The target is a phage immunity repressor protein from Enterobacterales, or possibly a single domain of it. The binder is a nanobody, and its site spans strands, helices and the C-terminal tail of the target, mixing hydrophobic side chains with several arginines.

Target sequence: MATTLTPSHPQFVFVFAAVRRADRKPRICMLRTVASDEHAARLSLVRDYVLSFAGRLPVAEVRA

Starting nanobody: EVQLLESGGGLVQAGDSLRLSCAASGRIGSIPFMGWFRQAPGKEREFVAAILWSVGLTYYADSVKGRFTISRDNAKNTVYLQMNSLKPEDTAIYYCAALRSSIIELIRRPDAYDYWGQGTQVTVSS

Residues are numbered sequentially along each chain, without an antibody numbering scheme. At the start, the binder's CDR3 loop lies along the target strand from Leu31 to Val34, while CDR2 reaches target Gln11, Val34, Val59 and the tail. All structures and binding effects here are computed, not measured. Each round mutates the running best, initially the starting nanobody, and is compared with it.

Q: What does G56N+L99M do in round 1?

A: It is predicted to be tolerated, with about the same binding, so the starting design stays. Neither position 56 in CDR2 nor position 99 in CDR3 holds a steady contact before or after. Binder Ser102 loses its backbone hydrogen bond with target Val34, and binder Ile104 stops resting on that residue, at no evident cost.

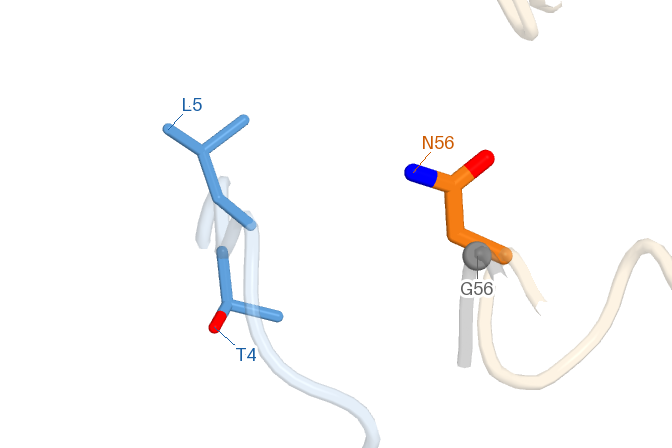
G56N beside target Thr4 and Leu5, with the old side chain in gray, the new one in orange and target residues in blue. The close-ups each come from a single predicted structure, whose polar contacts are dashed; the discussion ignores those that don't recur across predictions.

Q: How does V55T+G56N, both in CDR2, fare in round 2?

A: Predicted binding is essentially unchanged, and the pair is not kept. Threonine has much the same branched shape as valine, and at binder position 55 it keeps the contacts with target Gln11 and Val59. Binder Asn56 again finds no lasting partner.

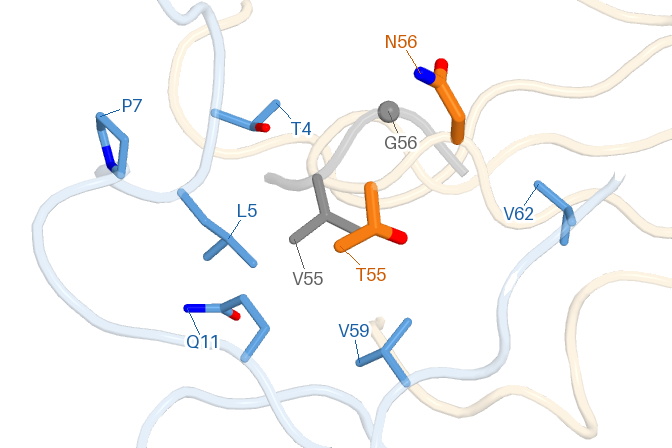
V55T+G56N with target residues including Gln11, Val59 and Val62.

Q: Round 3 tries S54N+I104S. What happens?

A: The pair is predicted to be severely damaging and is dropped. Binder Ile104, in CDR3, sits among target Val13, Arg32, Val34, Val62 and Ala64, and forms a backbone hydrogen bond with Arg32. Binder Ser54 only grazes the surface. The mutant cannot be placed reliably, so its contacts are unknown. A small polar serine probably leaves this largely hydrophobic patch unfilled, although S54N may contribute.

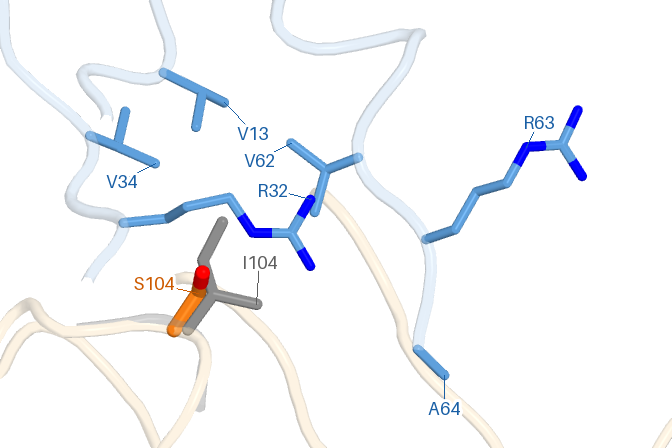
I104S among target Val13, Arg32, Val34, Val62, Arg63 and Ala64.

Q: What comes of L52V+R108N in round 4?

A: It is predicted to be tolerated, without a gain, and the running best stands. In CDR2, Leu52 rests against target Val34, which the shorter valine hardly reaches. In CDR3, asparagine gives up Arg108's hydrogen bond to the backbone of target Ala64. Other CDR3 contacts with target Val34 and Ala64 also go, while binder Ser102 gains a hydrogen bond to target Ser44 that may partly compensate.

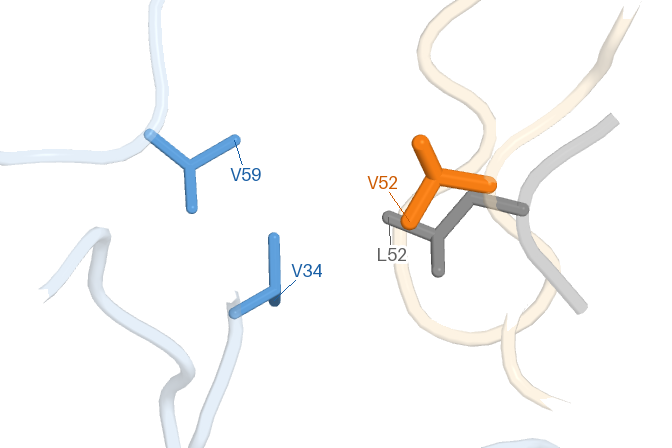
L52V with target Val34 and Val59.

Q: And L106G+P110L, both in CDR3, in round 5?

A: The predicted effect is neutral, so neither mutation is adopted. These are substantial changes in size and backbone freedom, but neither position engages the target steadily in either form, which probably explains why they matter so little.

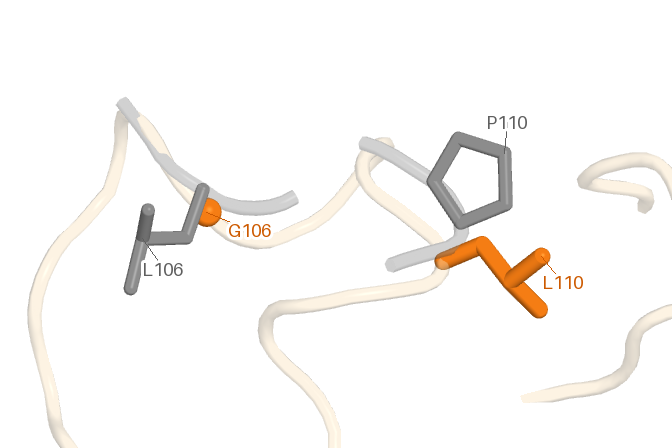
L106G+P110L, with no target residue close enough to draw.

Q: What is the effect of L57I+I104E in round 6?

A: This variant is predicted to bind far more weakly and is discarded. Beforehand, binder Leu57 in CDR2 lies against target Val59, and binder Ile104 occupies the valine-rich patch. Afterwards, there is no dependable model of the complex. Burying a charged glutamate among valines would be costly, a reading that agrees with round 3, though the effect of L57I cannot be separated out.

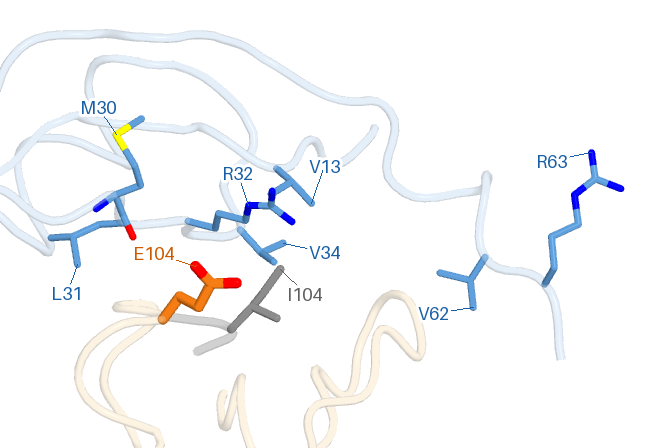
I104E with target residues including Val13, Arg32, Val34 and Val62.

Q: Round 7 makes the single mutation E105F. How does it do?

A: It is predicted to impair binding and is left behind. Binder Glu105, in CDR3, lies against target Leu31 and Arg32, forming a salt bridge with the arginine and a hydrogen bond to its backbone. The mutant's placement is uncertain, but a phenylalanine side chain offers neither charge nor hydrogen bonding, so losing that polar pairing is the likely cause.

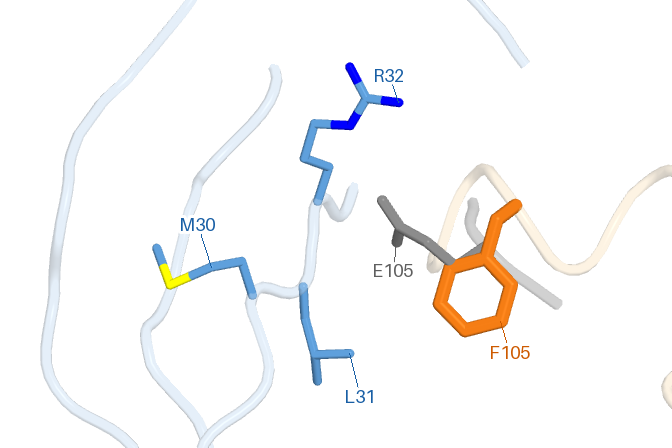
E105F beside target Met30, Leu31 and Arg32.

Q: What does I31N+A112E bring in round 8?

A: The pair is predicted to improve binding and becomes the running best. Neither original residue has a steady contact. Now Glu112 in CDR3 forms a salt bridge with target Arg20, and Asn31 in CDR1 brushes target Val34. Some contacts lapse, including binder Leu57 with target Val59 and binder Ile104 with target Val13. The new charge pair is an appealing explanation, but either mutation could be contributing.

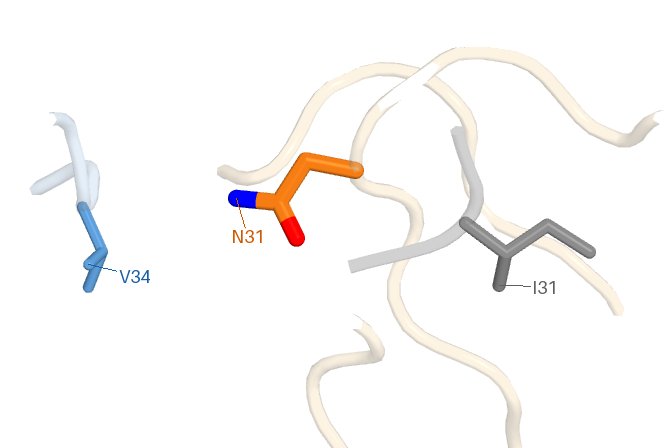
I31N beside target Val34.

Q: Where does G29S+G56R lead in round 9?

A: It gives a better predicted binder, and both mutations are carried forward. Position 29 in CDR1 has no steady contact either way. Position 56, previously unengaged, now hydrogen bonds through its backbone to target Arg63. Since the bond uses the main chain, any benefit from arginine may come through loop shape more than charge, and a role for Ser29 remains possible.

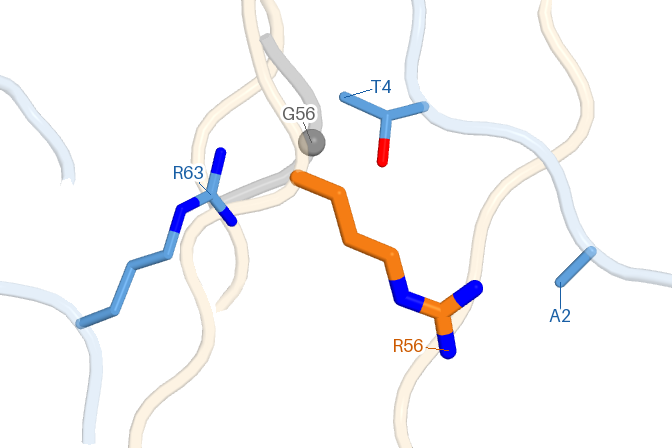
G56R with target Ala2, Thr4 and Arg63.

Q: How does I104W+L106V turn out in round 10?

A: It is predicted to diminish binding sharply and is rejected. Binder Trp104 keeps the backbone bond and side-chain contact with target Arg32 and reaches Val13, Thr33 and Val34, but loses isoleucine's contact with Val62. Binder position 106 loses a faint touch on target Tyr49. The nanobody shifts, breaking hydrogen bonds from binder Arg56 and Tyr59 to target Arg63 and Val62, respectively. Since position 106 accepts glycine in round 5, tryptophan's bulk is the likelier problem.

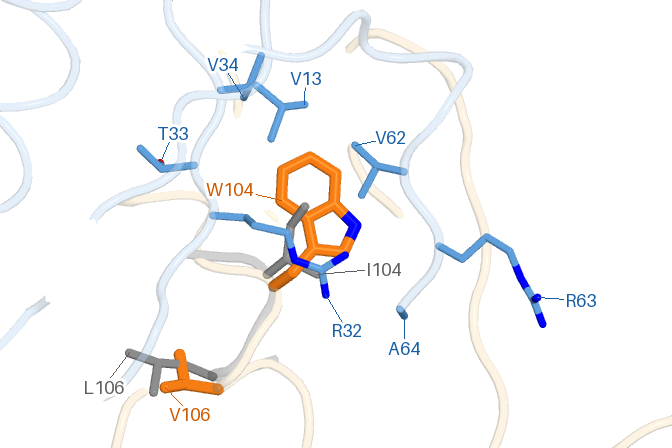
I104W+L106V with target residues including Val13, Arg32, Thr33, Val34 and Val62.

Q: Round 11 introduces L52I+S102A. What is the result?

A: The variant is a poorer predicted binder, so the running best holds. Binder Ile52 still rests on target Val34. In CDR3, Ala102 keeps the backbone hydrogen bond to target Thr33, but without serine's hydroxyl it loses the side-chain bonds to Thr33 and the Val34 backbone. That loss plausibly matters, although CDR2 also rearranges its contacts and L52I may share the blame.

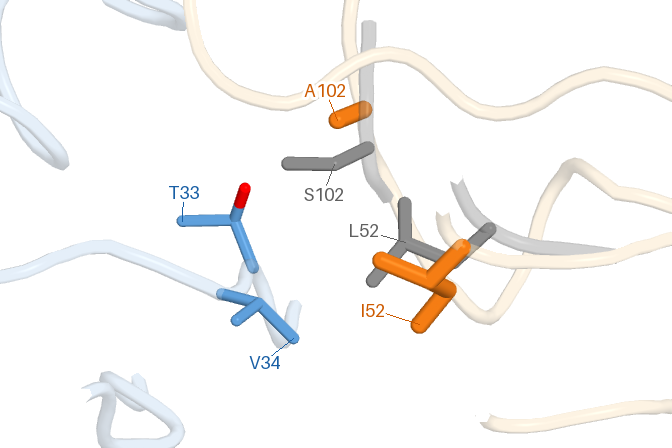
L52I+S102A beside target Thr33 and Val34.

Q: What about N31T+L52I in round 12?

A: The combination is predicted to be highly damaging and is not kept. In the running best, binder Asn31 by now hydrogen bonds to the backbone of target Val34. Threonine makes no steady contact there, perhaps because its polar group has less reach, and binder Ile52 only skims Val34. The nanobody moves, losing CDR2 hydrogen bonds to target Val62 and Arg63. Loosening both positions around target Val34 may be what lets it slip.

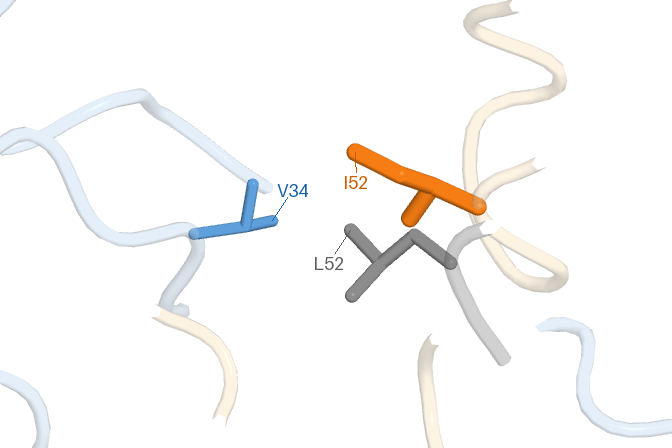
L52I beside target Val34.

Q: What follows from N31T+V55G in round 13?

A: Predicted binding is much weaker, and the pair is set aside. Binder Thr31 again lacks the bond to target Val34, while glycine removes the side chain with which binder Val55 meets target Gln11. The binding geometry changes too. Both variants containing N31T fare badly, which suggests that the asparagine matters, though neither tests it alone.

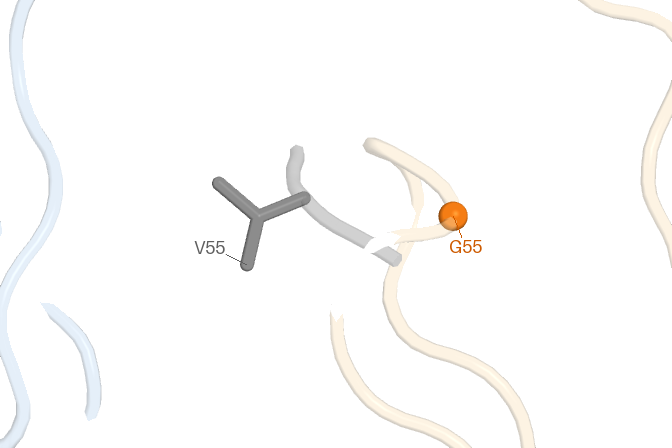
V55G, with the old binder overlaid on the new pose and no target residue near enough to draw.

Q: How does CDR2 respond to S54G+T58A in round 14?

A: The mutations are predicted to impair binding, so they go no further. Binder Ser54 lightly touches target Leu5, Pro7, Gln11 and Val34, and binder Thr58 just reaches target Ala64. Neither replacement holds a contact, and the intervening Arg56 and Leu57 lose their hold on target Arg63. The original residues may support the loop's shape more than their faint contacts suggest.

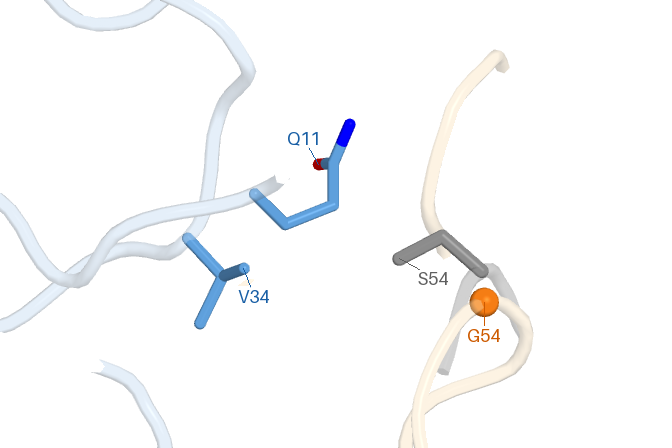
S54G with target Gln11 and Val34.

Q: What does L52T do on its own in round 15?

A: The mutant is predicted to bind more weakly and is not adopted. Smaller and more polar than leucine, binder Thr52 loses the contact with target Val34. The nanobody repositions, gaining some hydrophobic contacts but giving up hydrogen bonds to target Val62 and Arg63. Similarly sized valine is tolerated in round 4, so polarity may be the issue, although that round has a different background and a second mutation.

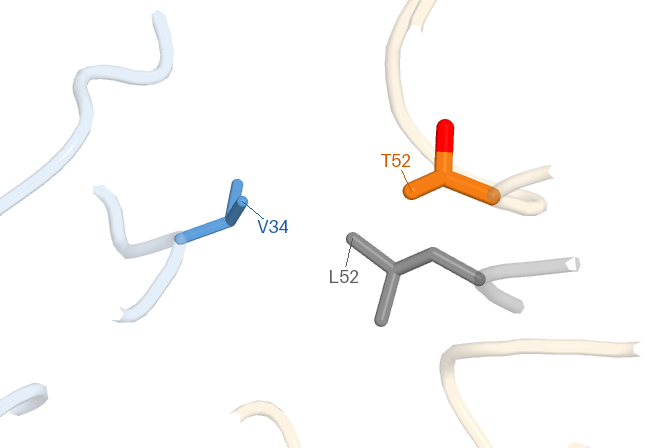
L52T beside target Val34.

Q: Round 16 tests P32S in CDR1. How does it fare?

A: It is predicted to boost binding greatly and becomes the running best. Neither proline nor serine at binder position 32 contacts the target steadily, so direct contacts do not explain the gain. Elsewhere, binder Val55 adds contacts with target Val34 and Val59 and a backbone hydrogen bond to Arg63, while CDR3 loses a backbone bond to target Thr33 and a contact with Tyr49. Removing proline's backbone constraint may let the neighboring loops settle differently.

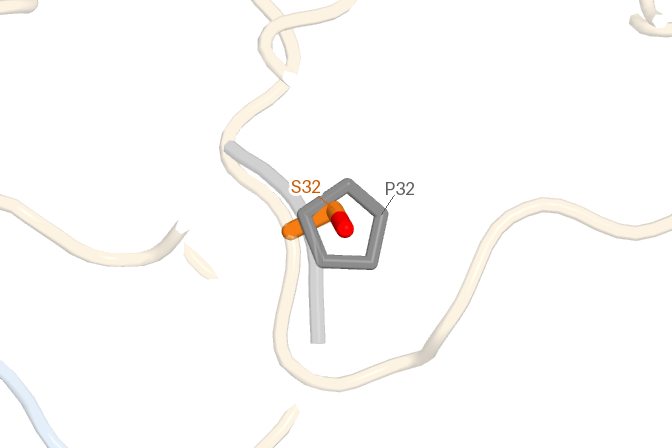
P32S, with no target residue close enough to be shown.

Q: What happens with L57G in round 17?

A: It is predicted to be strongly damaging, and leucine stays. In the running best, binder Leu57 nestles against target Val59, Val62 and Arg63, and glycine keeps none of these contacts. The nanobody shifts, binder Asn31 loses its bond to target Val34, and binder Val55 leaves target Val34 and Val59. Lost hydrophobic surface and a floppier CDR2 probably both contribute.

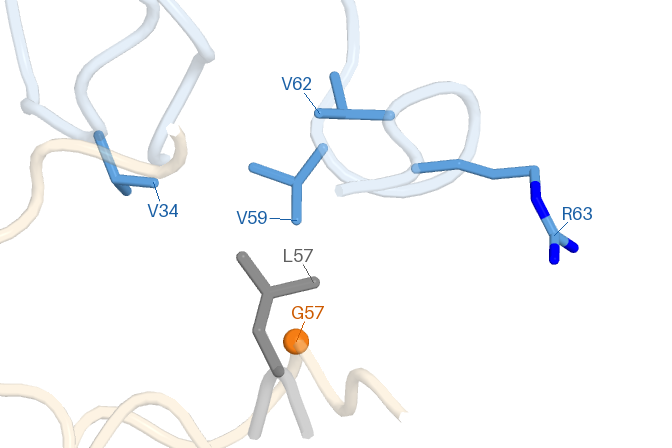
L57G with target Val34, Val59, Val62 and Arg63.

The overall best is the design from round 16, carrying G29S+I31N+P32S+G56R+A112E. It is predicted to bind far more tightly than the starting nanobody, and its interface is modelled with confidence.

Final sequence: EVQLLESGGGLVQAGDSLRLSCAASGRISSNSFMGWFRQAPGKEREFVAAILWSVRLTYYADSVKGRFTISRDNAKNTVYLQMNSLKPEDTAIYYCAALRSSIIELIRRPDEYDYWGQGTQVTVSS

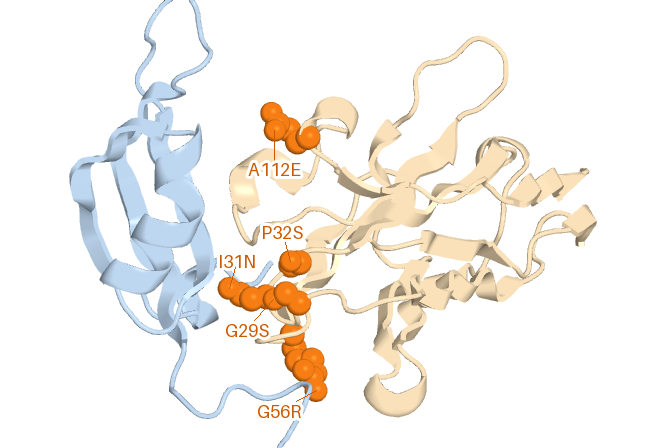
The final complex, with the target in pale blue, the binder in pale orange and side chains that differ from the start as orange spheres.

For this target, the predictions favor a CDR3 that follows the strand from Leu31 to Val34 with both polar and hydrophobic contacts. Binder Ser102 supplies a small hydroxyl for target Thr33 and Val34, and binder Ile103, never varied here, covers target Leu31 and Leu45. Binder position 104 appears to need a medium-sized hydrophobic side chain, such as isoleucine, against target Arg32 and Val62. Glutamates at binder positions 105 and 112 complement target Arg32 and Arg20, respectively.

In CDR2, they favor aliphatic side chains at positions 52, 55 and 57 over target Val34, Val59 and Val62, with the backbone of binder Val55 and Arg56 placed to bond with target Arg63. In CDR1, they favor asparagine at 31, which reaches the backbone of target Val34, and serine over proline at 32, even without a direct contact.

The predictions argue against an aromatic replacement for binder Glu105, threonine at 52 and glycine at 57. Less directly, because the evidence comes from paired mutations, they disfavor small polar, charged or very bulky residues at 104, threonine at 31, losing the hydroxyl at 102, and trimming the CDR2 side chains at 54, 55 and 58.